User: The target is a HEPN domain protein from Kyrpidia.

Target sequence: MRSKESIDRGVGPTCAKHIPYKDISQIARKDVRYWIQEAYEDISTAYFLKRAGKRKLESAFFAHLAVEKAIKSLVAQNTHEVPPKIHNLVELAKRAGLHTTQDQREFLLMLNVYEIEGRYPAERAKILARTPDSRFEEILEKASGFIQWCTQRIK

Starting binder sequence: MELTPEHRRLKRIYKRKAERLLRRSDAGDISSDDFFDALYSYKKPGPNSPEEQYRALAKMDRLLENN

Modelled complex:
């Protein structure tokens, strides 16, 4: 009998609806394809880390990273420049020329917290103490939806 | 798909090592800080050179060897 450790690495069938549908091999620009592929891998990592419930903060940080890279794919596409080395998702969306809804902008603002405050042990403990498990589930669902929304805008 | 064969190979190695590090972190053999730092070193927004990726993998190896 195989151990449970040999099963799905968090990108299995139960996570398929959160994985963007688009076949990225059809994206002609190599830089755009690089960024969106990296985003897909990072959101998969976020779901993997959330499994078992021990890595919720690390999971949220990878969700931020995934969204950042998805937006950077559109910065590259829409400006034809190397995306700037910043982590502020709202600023990146503006640079990509994205017309985000209020709900999307509020999500991006909230997600920025996990990049800024996740670097130090004391800050991580404070975030975990004040953040219910349902918030981490919401983060992954909204991040996946936002990445899908970005993917639909890749030409 | 536009990653070089070397980048694809390094990514496969990273995924295997990341899974090993996770198991050791869950067992308490390495700290959560070290685990996170190692993963981030490889996955920080890029593009990252092969040299940067090799350095990140070497960091993962040191954590795996010191337990």
């Amino acid at each position: 009998m195989r151990s449970k450790e040999s099963i799905d690495r968090g990108v299995g069938p139960t996570c398929a609806k959160h994985i963007p549908y688009k076949d990225i091999s059809q994206i002609a620009r190599k830089d755009v394809r690089y960024w969106i592929q990296e985003a897909y891998e990072d959101i998969s990592t976020a779901y993997f880390l959330k499994r078992a419930g021990k890595r919720k903060l690390e999971s949220a940080f990878f969700a931020h990273l995934a969204v950042e890279k998805a937006i950077k794919s559109l910065v590259a596409q829409n400006t034809h420049e190397v995306p700037p080395k910043i982590h502020n998702l709202v600023e990146l969306a503006k640079r990509a020329g994205l017309h985000t809804t209020q709900d999307q902008r509020e999500f991006l603002l909230m997600l920025n917290v996990y990049e800024i405050e996740g670097r130090y042990p004391a800050e991580r403990a404070k975030i975990l103490a004040r953040t219910p498990d349902s918030r981490f589930e919401e983060i992954l669902e909204k991040a996946s939806g936002f990445i899908q929304w970005c993917t639909q805008r890749i030409k | 798909m536009e990653l070089t064969p070397e980048h694809r190979r390094l990514k496969r190695i990273y995924k295997r090592k990341a899974e090993r590090l996770l198991r050791r972190s869950d067992a308490g053999d390495i700290s959560s800080d070290d685990f996170f730092d190692a993963l981030y070193s490889y996955k920080k927004p890029g593009p990252n050179s092969p040299e940067e990726q090799y350095r990140a993998l070497a960091k993962m190896d040191r954590l795996l060897e010191n337990n």

Model: Every structure and binding effect discussed here is a computed prediction, however plausible, and none is a measurement.

User: How does F to I at position 35 of the binder compare with the starting design, our first parent?

Model: It probably underperforms the parent. F35, in helix 2, rests against the target's L49 and R55, whereas isoleucine holds no lasting contact and the binder shifts. The shorter, branched side chain may lack the ring's reach.

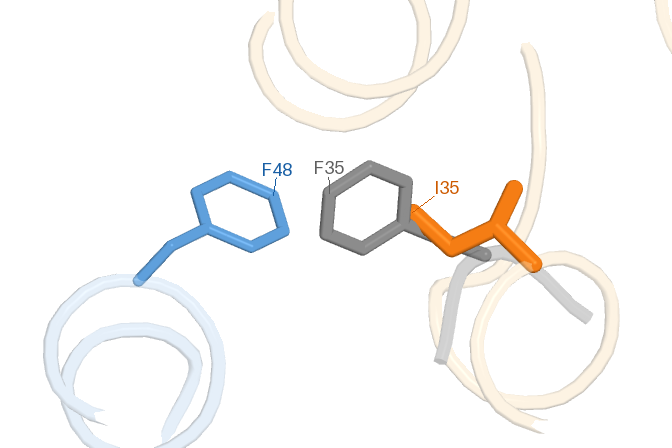
F to I at position 35 near target F48, with the old binder overlaid on the new pose, the old side chain gray, the new orange and target residues blue. Each close-up shows one of several predicted models, with close polar atoms joined by dashes; the description keeps to bonds found in a majority of the models.

User: True or false: Y to N at position 14 weakens predicted binding.

Model: True, and greatly, leaving no reliable binding pose. Y14, in helix 1, only grazes the target's F62, so its contacts hardly explain so large a loss.

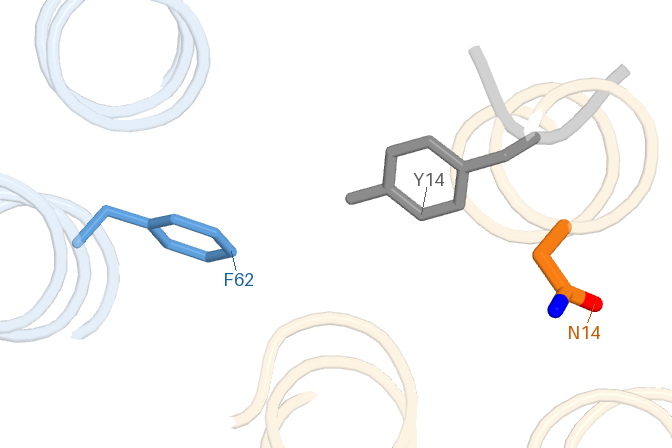
Y to N at position 14, with target F62.

User: Does combining E to W at position 19, L to E at 22, F to E at 35 and Y to L at 40 make the binder less effective?

Model: Yes, far less in the prediction, which cannot place it with confidence. In the parent, L22 meets target F48, F35 meets L49 and R55, Y40 meets F61, and E19 just brushes R9. Putting glutamates against hydrophobic surface is plausibly costly, but no single substitution can be blamed.

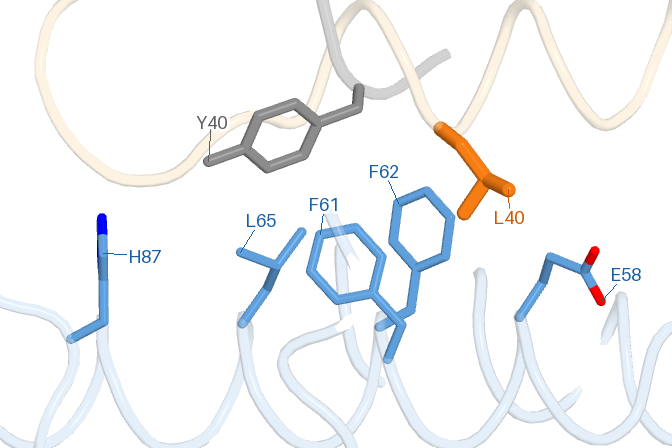
Y to L at position 40, with target E58, F61, F62, L65 and H87.

User: Evaluate L to I at position 3.

Model: It probably matches the parent. In the N-terminal loop, isoleucine sits more firmly than leucine against the target's Y34 and Q37, but that brings no clear gain, and leucine stays.

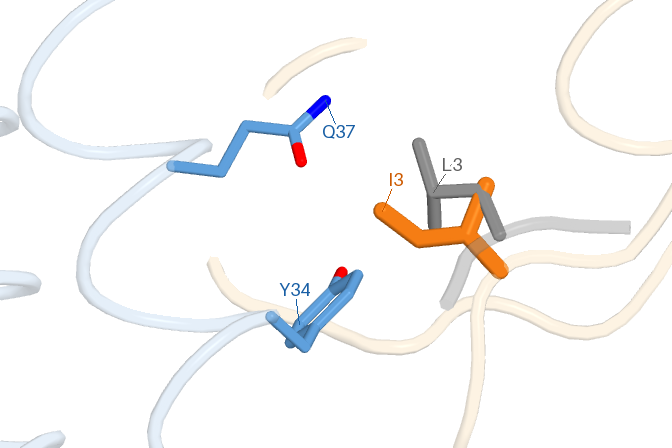
L to I at position 3, with target Y34 and Q37.

User: True or false: K to F at position 43 loosens modelled binding.

Model: True, drastically, and no dependable pose emerges. K43, in the loop after helix 2, forms salt bridges with the target's E38, E41 and D42 and lies against F62. Phenylalanine offers those acids no positive charge, which likely explains the loss.

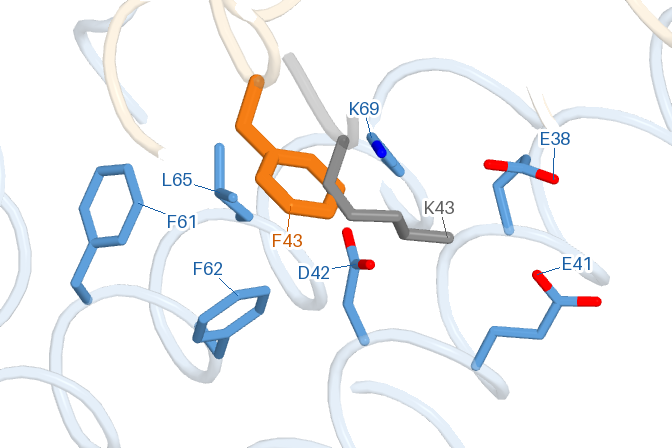
K to F at position 43, with target residues including E38, E41, D42 and F62.

User: Does S to N at position 25 make the binder less effective?

Model: No, it is predicted to be far more effective, and this variant becomes the parent. Both side chains hydrogen bond from helix 1 to the target's R55. The differences lie elsewhere: binder D37 gains a salt bridge to target R124, D33 meets P121, Y40 trades F61 for I116, and S32 releases R55. The longer amide may let helix 2 settle more favorably.

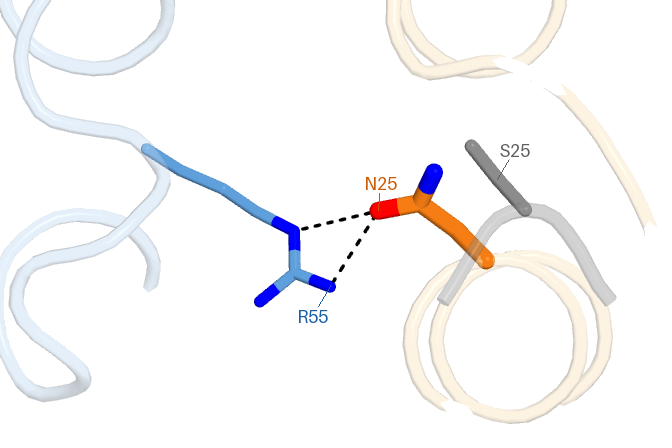
S to N at position 25, with target R55.

User: How does K to A at position 15 compare with this parent?

Model: It probably underperforms by a wide margin. K15, in helix 1, has no stable target partner here. Alanine picks up the target's I7 while binder F35 loses L49, which does little to explain the size of the drop.

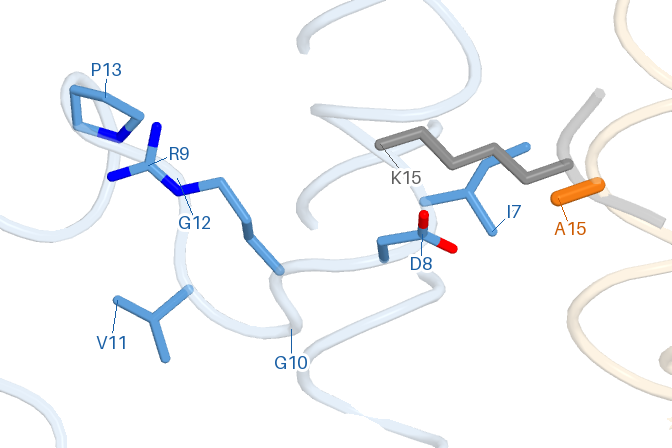
K to A at position 15, with target I7 through P13.

User: True or false: F to N at position 36 lowers predicted affinity.

Model: True, sharply, with no trustworthy pose remaining. F36, in helix 2, nestles among the target's E58, F61, F62 and I116. A small polar amide is presumably a poor filling for this largely hydrophobic site.

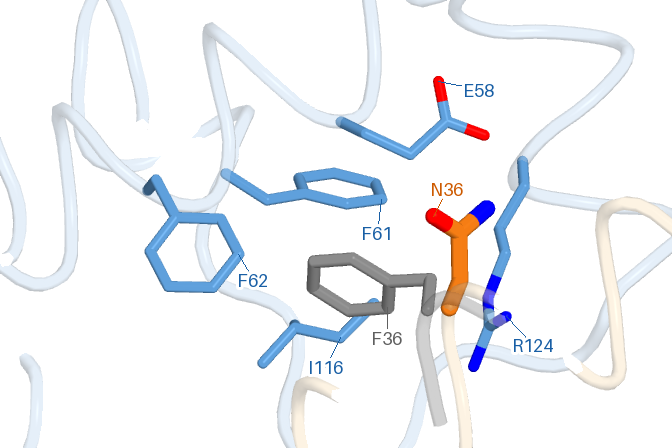
F to N at position 36, overlaid on the earlier pose, with target E58, F61, F62, I116 and R124.

User: Does K to Q at position 11 make the binder less effective?

Model: Yes, according to the prediction. K11, in helix 1, forms salt bridges with the target's E38 and E41, while neutral glutamine merely leans on E41. Binder P45 also loses target W35 and K69. In this setting, the lost charge pairing seems to go uncompensated.

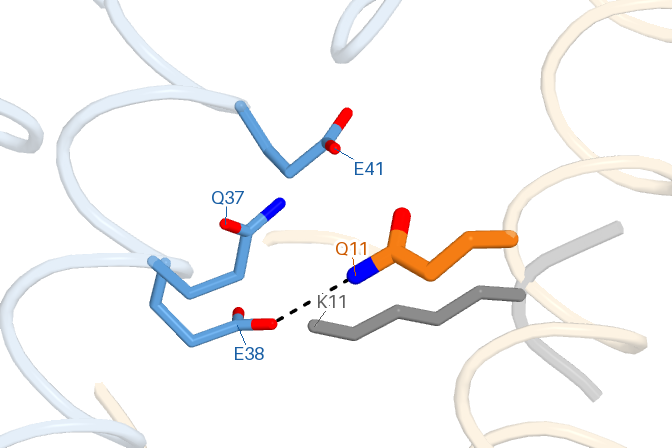
K to Q at position 11, with target Q37, E38 and E41.

User: Evaluate H to Y at position 7.

Model: It probably outperforms the parent, and it is carried forward. H7, in helix 1, scarcely reaches the target's E38. Tyrosine hydrogen bonds to it and lies against Y34, so a longer aromatic with a hydroxyl appears to suit both neighbors. Binder M1 also gains target W35, and P45 gains E68.

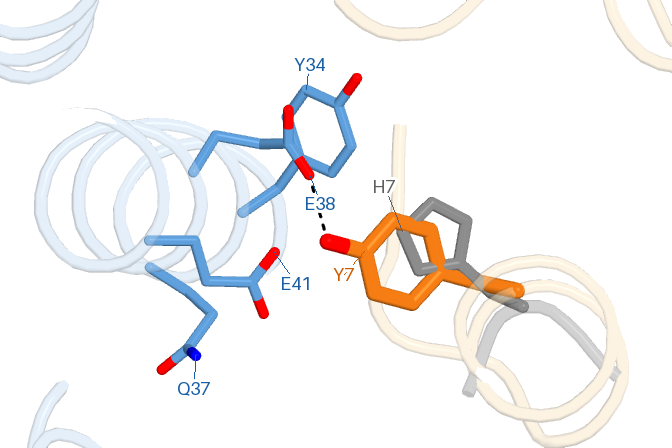
H to Y at position 7, with target Y34, Q37, E38 and E41.

User: True or false: combining L to M at position 3, N to A at 25, F to Y at 35 and F to E at 36 weakens predicted binding.

Model: True, severely, and the binder's placement becomes uncertain. In the parent, L3 contacts target R33, Y34 and Q37, N25 bonds to R55, and F35 touches L49. Glutamate at 36 would put a negative charge among hydrophobic residues and beside target E58. That makes it a suspect, though the effects cannot be separated.

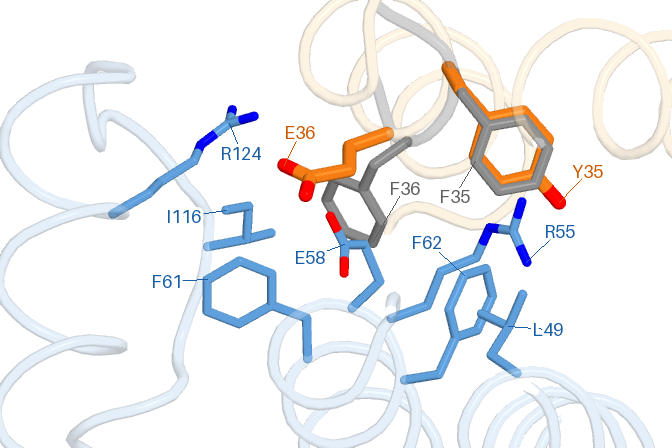
F to E at position 36 and F to Y at 35, overlaid on the earlier pose, with target residues including L49, R55, E58, F61 and F62.

User: Does L to V at position 3, by itself, make the binder less effective?

Model: Yes, it is expected to. Leucine lies along the target's R33, Y34 and Q37, whereas valine only skims Y34 and Q37, and binder M1 loses target W35. The shorter side chain seems to fall short in this pose.

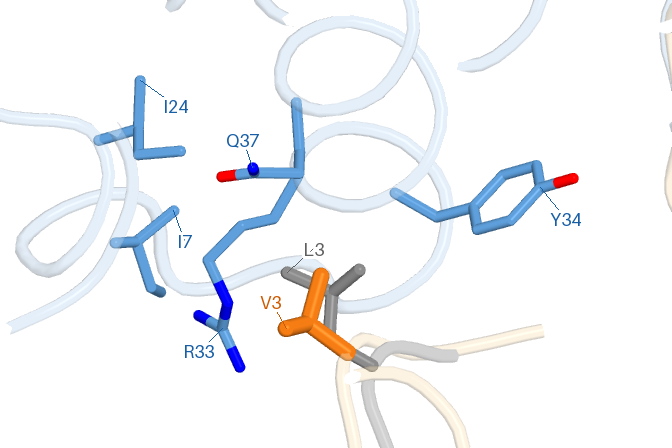
L to V at position 3, with target residues including R33, Y34 and Q37.

User: How does K to R at position 43 compare with the parent?

Model: It probably matches it, and is not adopted here. Arginine keeps the salt bridges to the target's E38, E41 and D42 and adds a hydrogen bond to the E38 backbone. Given the phenylalanine result, positive charge looks like the main requirement.

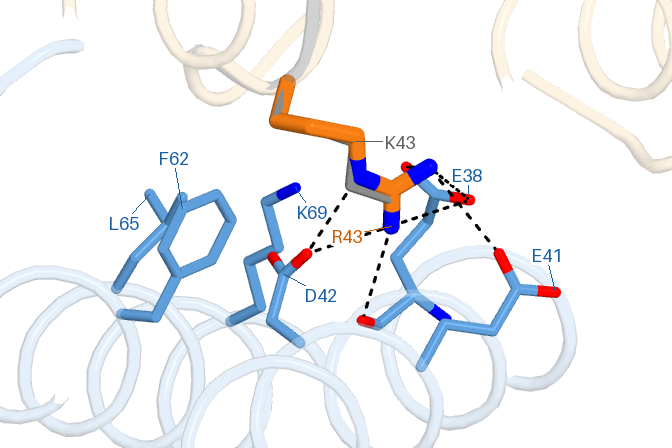
K to R at position 43, with target residues including E38, E41, D42 and K69.

User: True or false: combining L to V at position 3, K to Q at 11, K to R at 43 and K to Y at 59 loosens modelled binding.

Model: False; it is predicted to bind more tightly, and becomes the parent. The pose shifts, with V3 now reaching target R33, Y34 and Q37, and Q11 hydrogen bonding to E41. R43 pairs with E38 and D42, while binder K15 gains a salt bridge to E41. Binder Y14 bonds to target T45, although D33 loses P121 and R124. Position 59, in helix 3, has no persistent target contact before or after.

No one substitution earns the credit. Those at 3 and 11 each fare worse alone and that at 43 is neutral, so their value seems to depend on context.

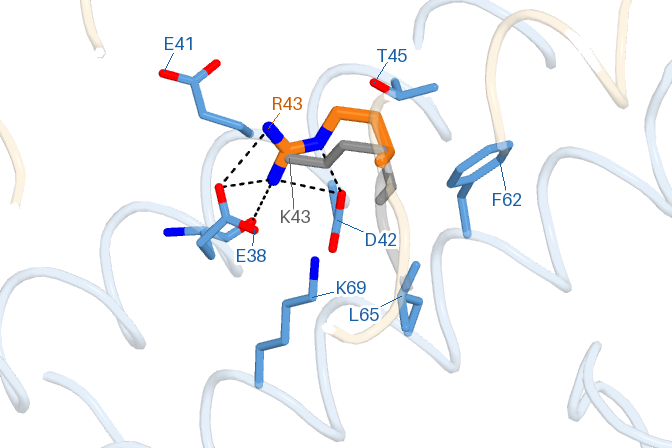
K to R at position 43, with target residues including E38, E41, D42 and T45.

User: Does combining V to S at position 3, E to F at 19, N to W at 25 and K to E at 44 make the binder less effective?

Model: Yes, much less in the model, which finds no convincing pose. The parent's V3 sits by target Y34, E19 rests on F48, N25 bonds to R55, and K44 makes a backbone hydrogen bond with K69. Lost packing at 3 or added bulk at 25 could contribute, but neither is isolated.

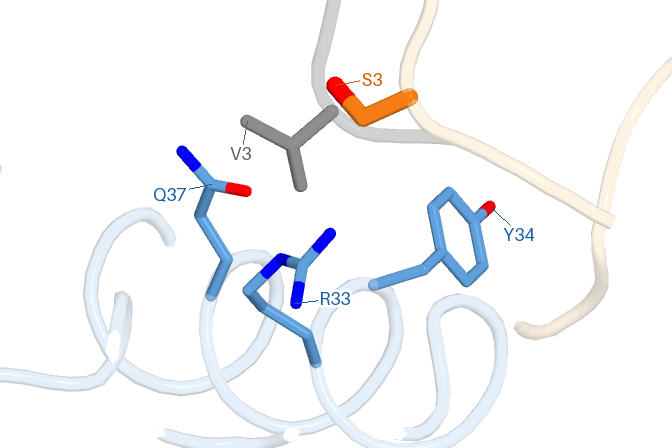
V to S at position 3, with target R33, Y34 and Q37.

User: Evaluate N to Y at position 25.

Model: It probably falls far below the parent. Tyrosine lies against the target's R55 instead of hydrogen bonding to it, and binder Y14, K44 and P47 lose their contacts with target T45, K69 and Y34, respectively. Since serine and asparagine both make the R55 bond, a compact polar side chain seems preferable.

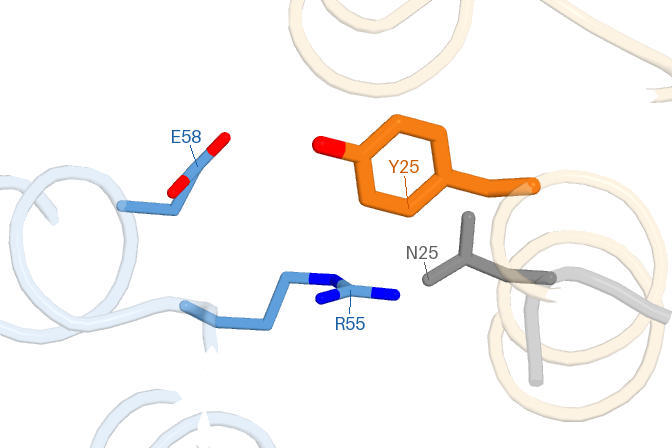
N to Y at position 25, with target R55 and E58.

User: True or false: K to A at position 15 lowers predicted affinity in the current parent.

Model: False; predicted binding is roughly equal, and lysine stays. Alanine gives up the salt bridge to the target's E41 and lightly brushes G10 and V11. The contacts do not explain why this substitution is tolerated now yet costly in an earlier parent.

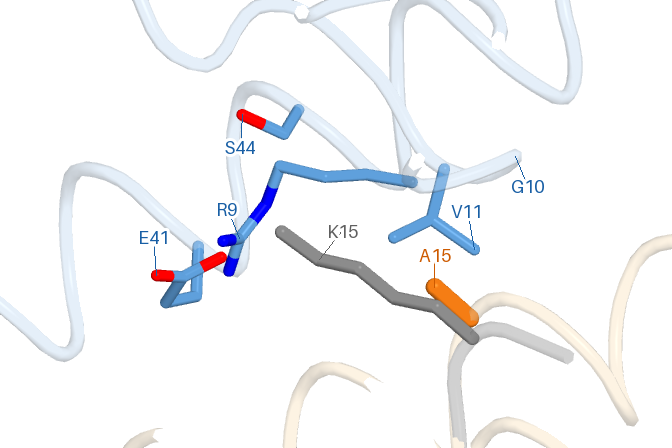
K to A at position 15, with target residues including G10, V11 and E41.

User: Does S to D at position 32 make the binder less effective?

Model: No, it is modelled as about equally effective, and serine stays. S32, in helix 2, has no regular target partner in this parent. Aspartate could complement the target's R55, but makes only glancing contact.

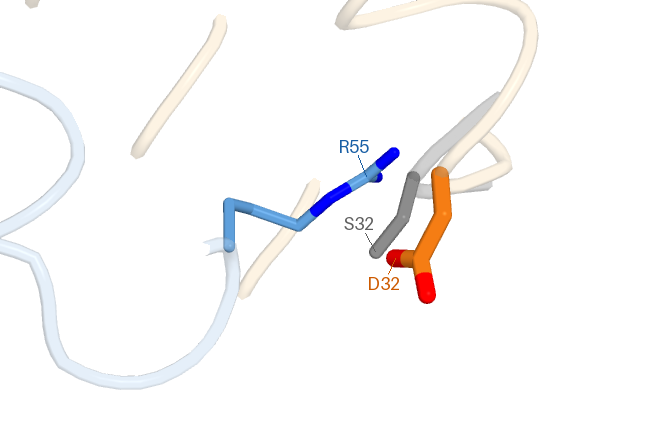
S to D at position 32, with target R55.

User: Evaluate E to H at position 2, Y to F at 7, F to V at 36 and K to Y at 44 together.

Model: The variant probably underperforms badly, and has no credible pose. The substitutions remove the charge that pairs E2 with target K30, the hydroxyl that bonds Y7 to E38, and the ring that F36 sets against F61 and F62. K44 bonds to target K69 through backbone, so its role is less clear. Any of them could contribute.

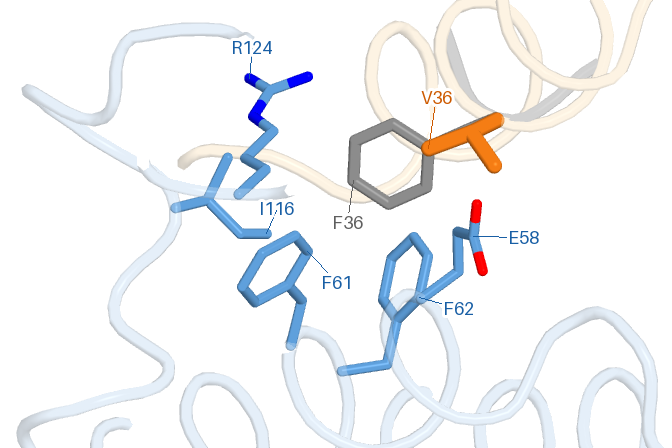
F to V at position 36, overlaid on the earlier pose, with target E58, F61, F62, I116 and R124.

User: Which design comes out best, and what does this target want from a binder?

Model: The best carries S to N at position 25, H to Y at 7, L to V at 3, K to Q at 11, K to R at 43 and K to Y at 59. It is predicted to bind far better than the start, with a confidently modelled interface.

Final binder sequence: MEVTPEYRRLQRIYKRKAERLLRRNDAGDISSDDFFDALYSYRKPGPNSPEEQYRALAYMDRLLENN

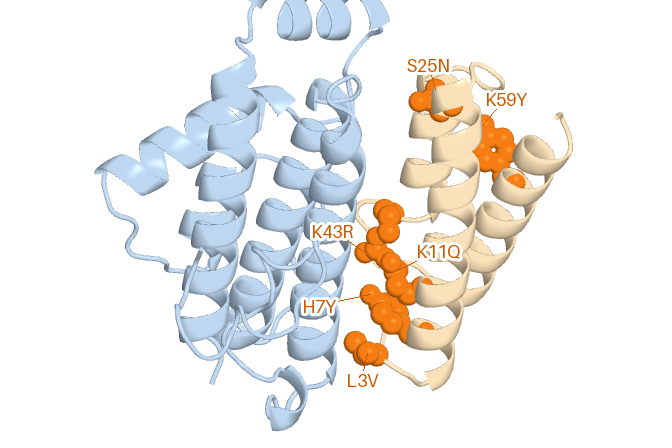
The final complex, with the target pale blue, the binder pale orange and side chains that differ from the start as orange spheres.

The predictions favor phenylalanines at binder positions 35 and 36, the first against target F48, L49 and R55, the second against E58, F61, F62 and I116. Binder L22 and L39 extend this hydrophobic surface. The acidic patch around target E38 and D42 favors lysine or arginine at 43, and target R55 favors asparagine at 25, alongside binder D26. Tyrosine suits position 7, meeting target Y34 and bonding to E38, and is worth keeping at 14, where it bonds to T45.

The predictions argue against isoleucine at 35, small polar residues at 14 or 36, a bulky ring at 25, and losing the charge at 43. Positions 3, 11 and 15 depend on their surroundings, so substitutions there need judging afresh in each parent.